The target is a transcriptional regulator from Comamonadaceae.

Target sequence: MEQALNPGLERAIGVAGGITAFARALKLSSHSVVQQWRINRVPAEHCPSIEGMTGVRCEELRPDVNWAVLRGAPVQEGGVAPGCGTSKEVTHG

Starting minibinder: QETLRDILRELRRLYREIRAGASSSRSYESYKARFESLYRRFRRLLAENPFSSPKDRELISNMEAFFAALKTQLEKAEKKAKQQ

Modelled complex:
């Protein structure tokens, strides 16, 4: 049994007060749905709700999704380094 | 020729507007119309093009996640307007 496949999800569950409270807040049918997310990916449709509820960022919940692009980071066209586009663009503008 | 990037650009703009200011029910109707238009165009583009490269498949997967996130934000805005 792996110890923290998704540290962001574990932090979010902790903030909500446990897996049952977390599942109830998201109006899921049971906490076993959340147990599946511990092994699999958190569904993208739930990420904004989890972030709003717990403060844990979508990027932590689904690091395979480039949420920064949705928030306003430049669209990558190949050859552009992601790190430059995901931090604040400039200090002086 | 409309591209995935064109749709993504508009999707990003819409998401930022929704998060920045859900100020009225008129804004919700406008956002909903734009969402439906974008989703229809996305579906059409996928149906007409084979998008087989790993980069394209990854971008499509991200865009599906973005549409799902946007739908959730629209539902929250709708609930807020109805709870008044």
């Amino acid at each position: 049994m792996e110890q923290a496949l998704n540290p962001g999800l574990e932090r979010a569950i902790g903030v909500a007060g446990g897996i049952t409270a977390f599942a109830r807040a998201l109006k899921l049918s049971s906490h076993s749905v959340v147990q599946q997310w511990r092994i699999n990916r958190v569904p993208a449709e739930h990420c904004p709700s989890i972030e709003g509820m717990t403060g844990v960022r979508c990027e932590e919940l689904r690091p395979d999704v480039n949420w920064a692009v949705l928030r306003g980071a430049p669209v990558q066209e190949g050859g552009v380094a992601p790190g430059c586009g995901t931090s604040k663009e400039v200090t002086h503008g | 020729q409309e591209t995935l990037r064109d749709i993504l650009r508009e999707l990003r703009r819409l998401y930022r507007e929704i998060r920045a200011g859900a100020s009225s029910s008129r804004s919700y109707e406008s956002y909903k119309a734009r969402f439906e238009s974008l989703y229809r165009r996305f579906r059409r583009l996928l149906a007409e093009n084979p998008f087989s490269s790993p980069k394209d498949r990854e971008l499509i997967s991200n865009m599906e996640a973005f549409f799902a996130a946007l739908k959730t934000q629209l539902e929250k805005a709708e609930k807020k307007a109805k709870q008044q």

Every structure and outcome here comes from a computer prediction, and none has been measured in an experiment.

## F66Y + A69L

In the binder's third helix, F66 rests on target V65, N66, W67 and L70, and A69 on target P48 and W67. What does F66Y + A69L do?

The variant ranks better and becomes the reference, the best design so far. Y66 hydrogen-bonds to the target's N66 backbone and trades V65 and W67 for V69, while L69 extends to target L70 and R71. Binder T72 loses a hydrogen bond to target E45, but the new bond and fuller hydrophobic packing probably outweigh that.

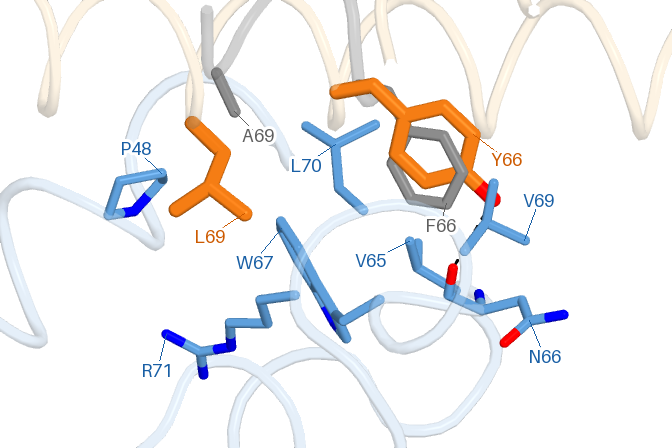
F66Y + A69L beside target P48, N66, W67 and L70, with old side chains gray, new ones orange and the target blue. Each close-up shows one of several predicted models, with close polar atoms joined by dashes; only those that persist from model to model count as bonds in the text.

## Y66H + L69F

Binder Y66 and L69 now meet the target from opposite ends of a patch spanning N66, L70, W67 and P48. How does Y66H + L69F fare?

It ranks far worse, and the model cannot place the binder reliably. Histidine may be too small and polar, or phenylalanine too bulky.

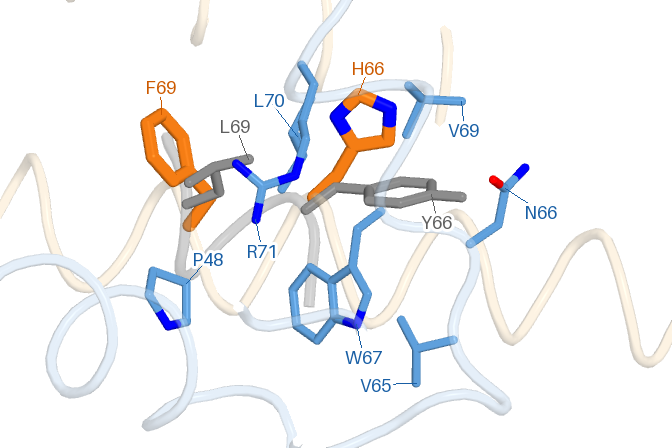
Y66H + L69F near target P48, N66, W67 and L70.

## Y66L + L69I

What if Y66L + L69I puts aliphatic side chains against that same target patch?

The pair is predicted to impair binding severely, leaving no trustworthy pose. Hydrophobicity alone seems insufficient: leucine lacks tyrosine's ring and hydroxyl, and isoleucine branches closer to the backbone than leucine.

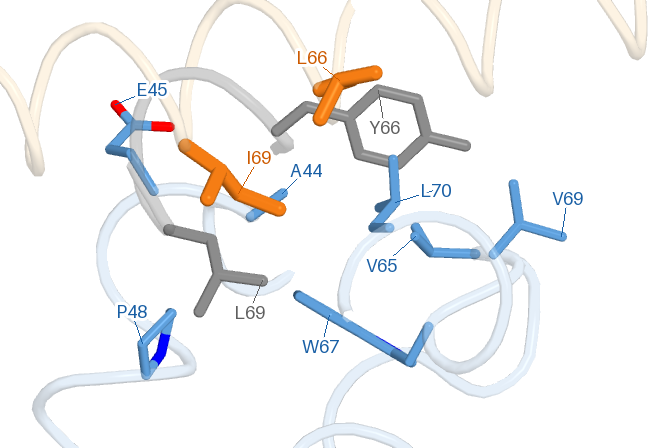
Y66L + L69I near target P48, W67, V69 and L70.

## S23G + S61I + T72Y

Binder S23, in a loop, and S61, in the third helix, make no lasting contact, while T72 touches target P48. What follows from S23G + S61I + T72Y?

The set is predicted to be beneficial, and all three mutations join the reference. Y72 covers target P48 and S49, I61 grazes target R41 and R62, and G23 stays clear. The ring's broader packing is a plausible cause, though it is not tested alone.

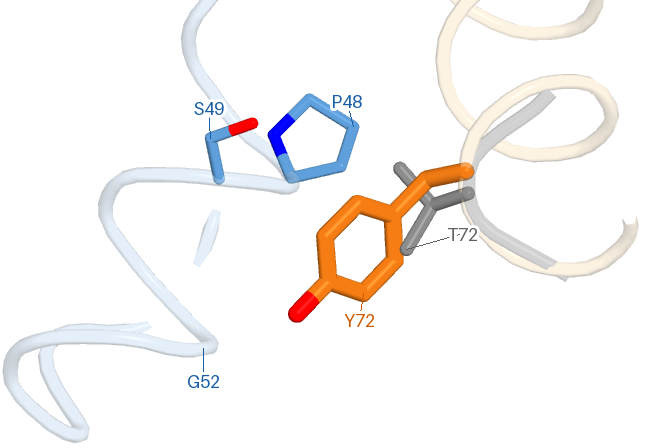
T72Y beside target P48, S49 and G52.

## Y15R + N62Q + Y66N

Binder Y15, in the first helix, lies on target L70 and R71. Binder N62 and Y66 both hydrogen-bond to the target's N66 backbone and pack nearby. What happens with Y15R + N62Q + Y66N?

By the model, this variant is far less likely to bind, and its placement is uncertain. Removing two rings probably strips the cover from target L70, and arginine could repel target R71.

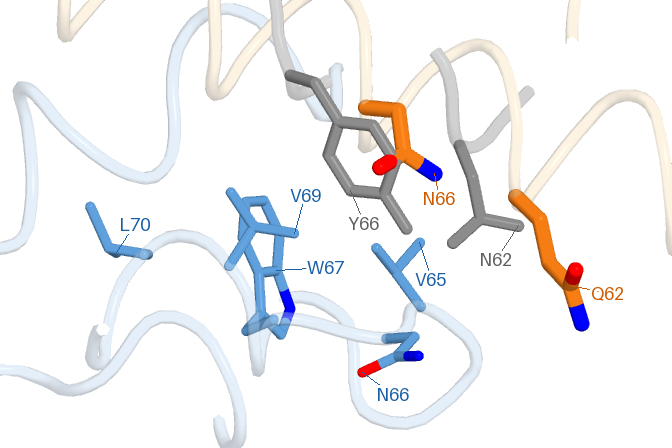
N62Q + Y66N near target V65, N66, V69 and L70.

## L11D + Y72R + K80I

Binder L11 brushes target L70, Y72 covers target P48 and S49, and K80 makes no lasting contact. How does the model judge L11D + Y72R + K80I?

It ranks far worse. The binder shifts, R72 lies against target E45, and neither D11 nor I80 engages. Binder L8, Y15 and A65 lose contacts with target V69, R71 and W67, respectively. Losing the ring or placing a charge near target L70 could be responsible.

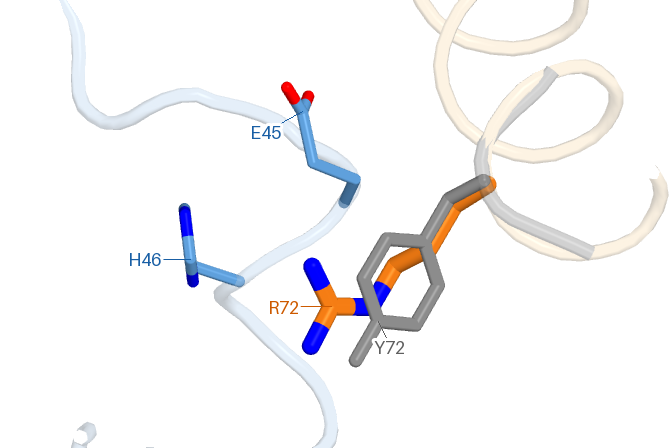
Y72R near target E45 and H46, with the two designs superimposed.

## L11M + E58Q

Binder L11 only skims target L70, and E58, in the third helix, has no steady partner. What is the effect of L11M + E58Q?

The pair is predicted to improve binding and is carried forward, despite two lost packing contacts elsewhere. M11 still just skims L70, but Q58 hydrogen-bonds to the backbone of target D64. A neutral amide can donate a hydrogen bond and should suit this acidic neighbor better than glutamate, although M11 may also contribute.

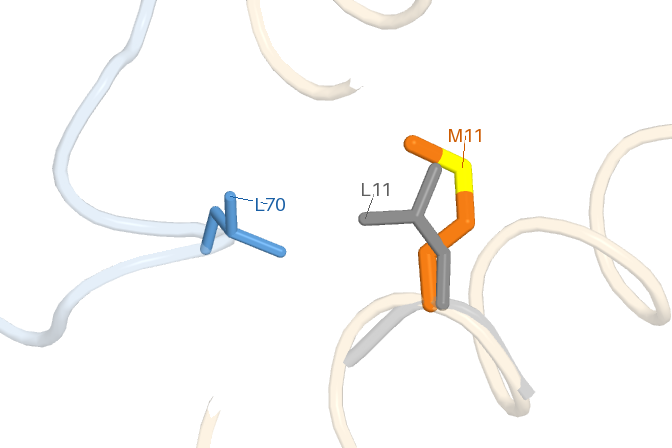
L11M beside target L70.

## N62R + Y72E

Binder N62 bonds to the target's N66 backbone, and Y72 lies over target P48 and S49. What comes of N62R + Y72E?

The change is predicted to be highly damaging, with no dependable pose. Arginine may be too long for asparagine's hydrogen bond, and glutamate gives up a ring while bringing negative charge near target E45.

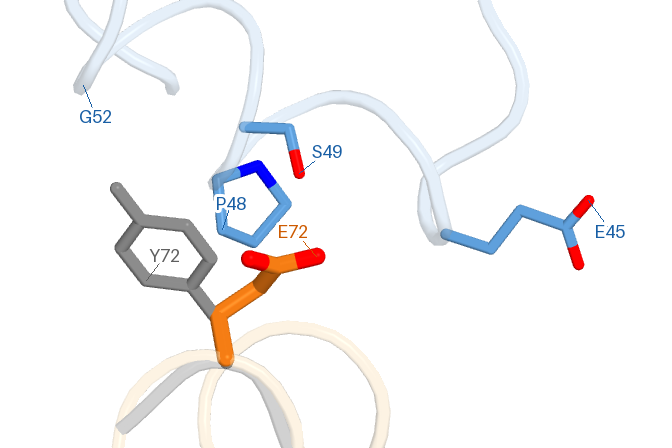
Y72E near target E45, P48 and S49, overlaid on the reference pose.

## A65G + L70I + Y72F

Binder A65 nestles against target V65 and W67, binder L70 grazes the target's own L70, and Y72 covers target P48 and S49. Where does A65G + L70I + Y72F rank?

It ranks worse than the reference. F72 keeps both partners and I70 packs on target L70, but G65 makes only faint contact and binder L8 leaves target V69. These changes do not single out a cause.

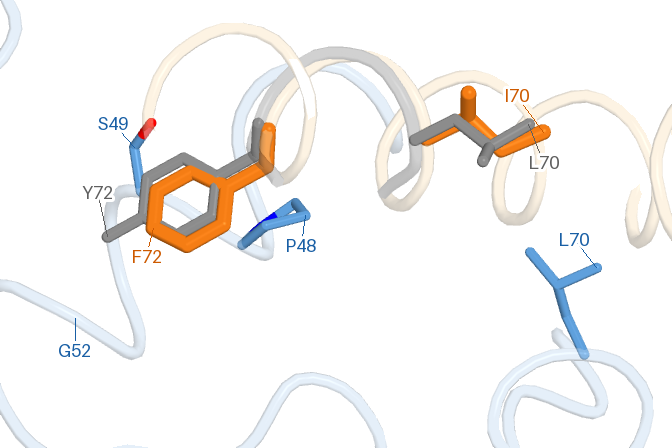
L70I + Y72F beside target P48, S49, G52 and L70.

## Y15H + Y66T

Binder Y15 and Y66 both press on target L70, with Y15 also reaching R71 and Y66 reaching N66 and V69. What does Y15H + Y66T bring?

The variant ranks far worse and has no convincing docked position. Both replacements are smaller and probably leave the target's hydrophobic patch poorly covered.

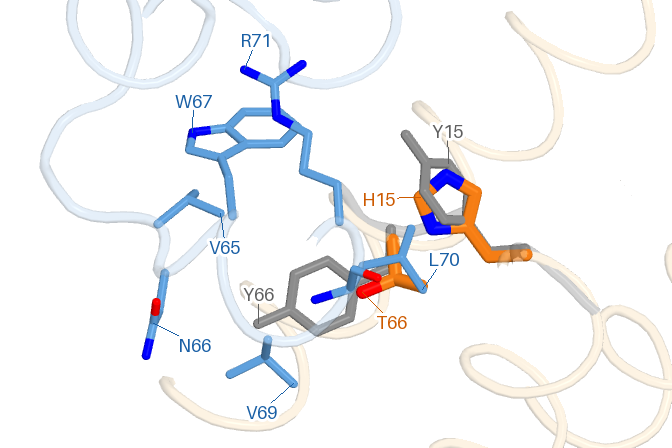
Y15H + Y66T near target N66, V69, L70 and R71, overlaid on the reference pose.

## A65G + A77I

Binder A65 sits against target V65 and W67, whereas A77, farther along the helix, has no steady contact. How does A65G + A77I compare?

It is predicted to be neutral, so the reference stays. G65 lightly touches target A44, V65 and W67, I77 stays clear, and binder N62 and L69 gain some packing. Alanine's methyl seems dispensable here, which points toward L70I or Y72F in the earlier A65G variant.

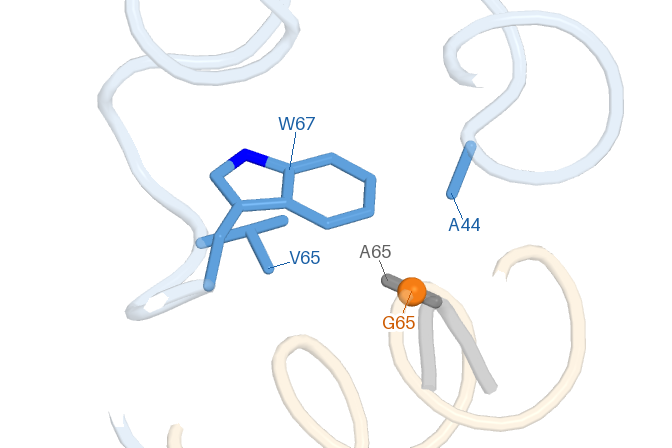
A65G beside target A44, V65 and W67.

## N62Q + Y66W + A68R

Binder N62 and Y66 hold the target's N66 backbone, and A68 rests on target E45 and P48. What does the model make of N62Q + Y66W + A68R?

It ranks the variant worse and docks it differently. Q62 hydrogen-bonds to target S49, W66 moves to E45 and P48, and R68 meets W67, close to the like charge of target R71. The larger side chains may not fit the original arrangement.

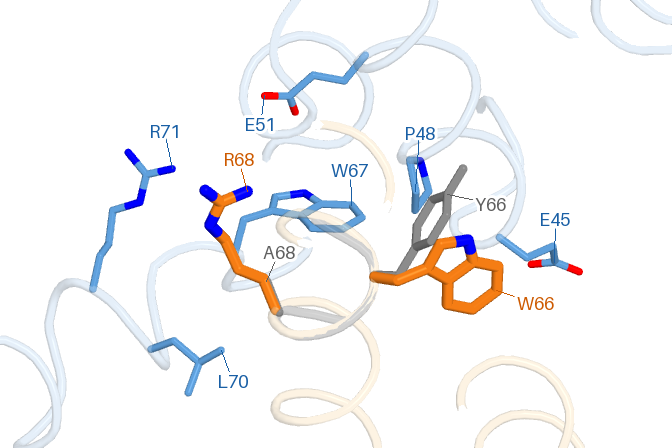
Y66W + A68R near target E45, P48, W67 and R71, with the two designs superimposed.

## Y66D + L69I

Binder Y66 contacts target N66, V69 and L70, and L69 contacts target P48, W67 and L70. What about Y66D + L69I?

The model finds it much less likely to bind and offers no reliable pose. A short, charged aspartate is probably a poor cover for hydrophobic residues. L69I again accompanies the loss of Y66, so its own effect is unknown.

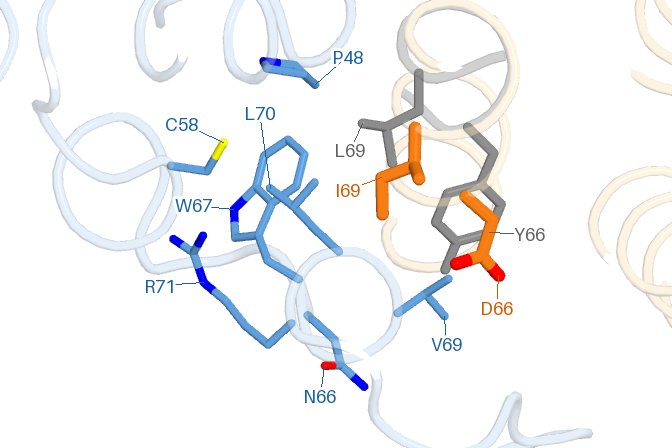
Y66D + L69I near target P48, N66, W67 and L70.

## A65M + A68E + L70F

Binder A65 faces target V65 and W67, A68 faces target E45 and P48, and binder L70 skims target L70. What results from A65M + A68E + L70F?

The combination is predicted to be strongly deleterious, and the pose becomes uncertain. Larger side chains may crowd this close approach, and E68 could repel target E45.

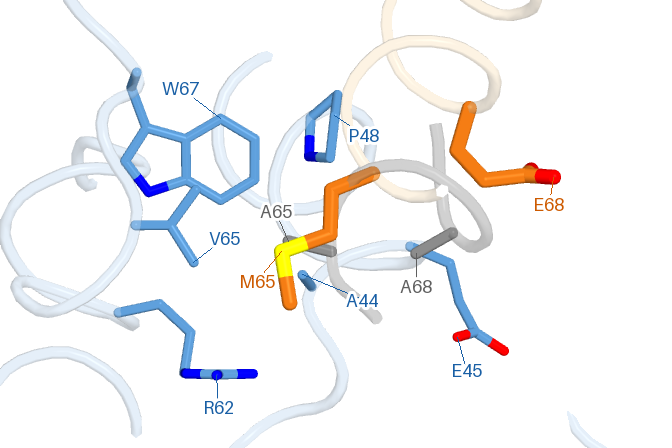
A65M + A68E near target E45, P48, V65 and W67.

## R13V + S27E + E75K

Binder R13, S27 and E75, one in each helix, have no steady contact with the target. What does R13V + S27E + E75K do?

It ranks better and becomes the reference. None of the new residues engages the target either, so the contacts do not explain the gain.

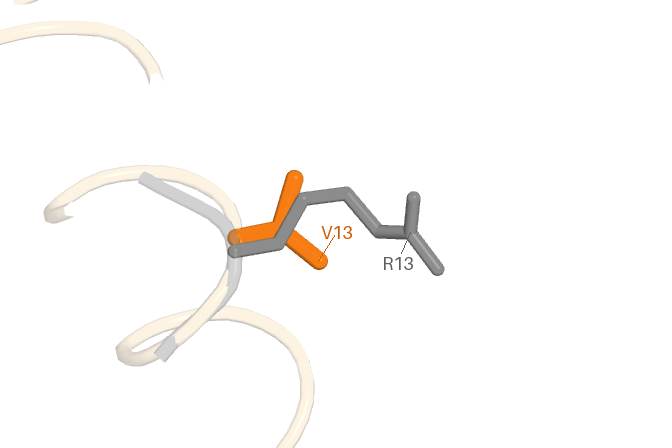
R13V, with no target residue close enough to draw.

## Q1S + L70I + Y72F

Binder Q1 is free of the target, binder L70 brushes target L70, and Y72 lies on target P48 and S49. How does Q1S + L70I + Y72F turn out?

It ranks far worse. The binder shifts, taking F72 to target E45 and H46, while S1 and I70 make no lasting contact. Binder R12, Y15 and A65 lose their packing on target L70, R71 and W67, respectively. L70I and Y72F have now ranked poorly together twice, suggesting that at least one is unfavorable.

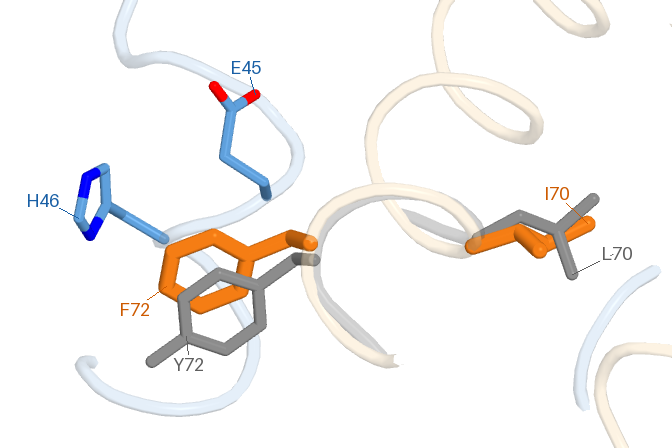
L70I + Y72F near target E45 and H46, with the two designs superimposed.

## I61T + L70I + Y72Q

Binder I61 grazes target R41, R62, D64 and V65, binder L70 grazes target L70, and Y72 covers target P48 and S49. What is the verdict on I61T + L70I + Y72Q?

The variant is predicted to impair binding. I70 packs on target L70, but T61 no longer reaches R41 and Q72 keeps only P48. Reduced coverage may be the cause, though L70I could share the blame.

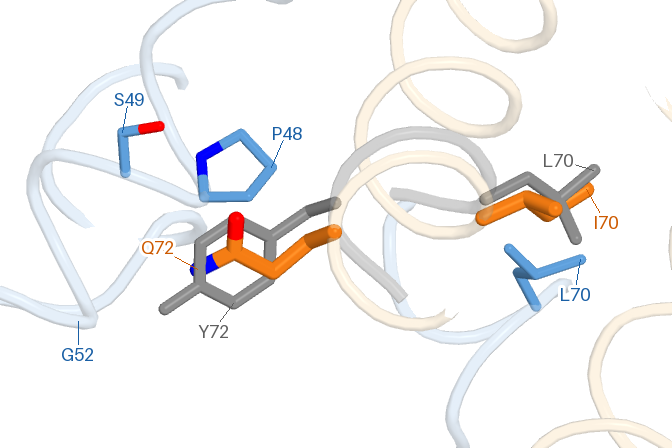
L70I + Y72Q beside target P48, S49, G52 and L70.

## The best design

The best design carries L11M + R13V + S23G + S27E + E58Q + S61I + F66Y + A69L + T72Y + E75K. It ranks far better than the start, and the model is confident of its interface.

Final sequence: QETLRDILREMRVLYREIRAGAGSSREYESYKARFESLYRRFRRLLAENPFSSPKDRQLIINMEAYFALLKYQLKKAEKKAKQQ

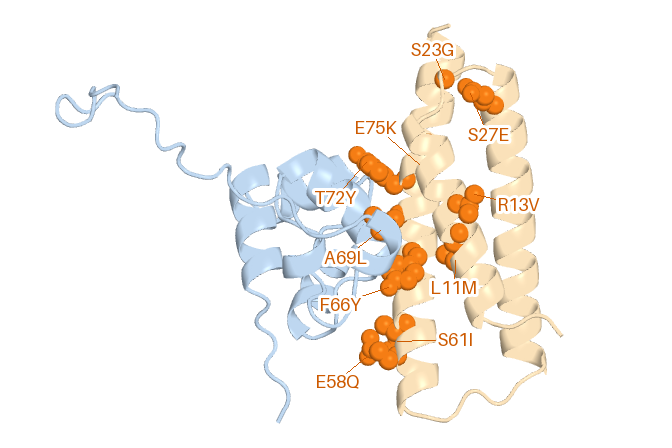
The final complex, with the target pale blue, the binder pale orange and side chains that differ from the start as orange spheres.

## What the target wants

The predictions favor a binder whose third helix covers the hydrophobic surface formed by target P48, V65, W67, V69 and L70. They prefer tyrosine at binder position 66, for packing and a backbone hydrogen bond, leucine at 69, and tyrosine at 72 over target P48 and S49. Small residues suit binder positions 65 and 68, and the amides Q58 and N62 bond to the backbone of target D64 and N66. From the first helix, L8, R12 and Y15 cover target V69 through R71.

The predictions disfavor variants that replace binder Y66, put a charge at 72, enlarge 62, 65 or 68, or change binder L70. Because the mutations always come in groups, each of these preferences is an inference.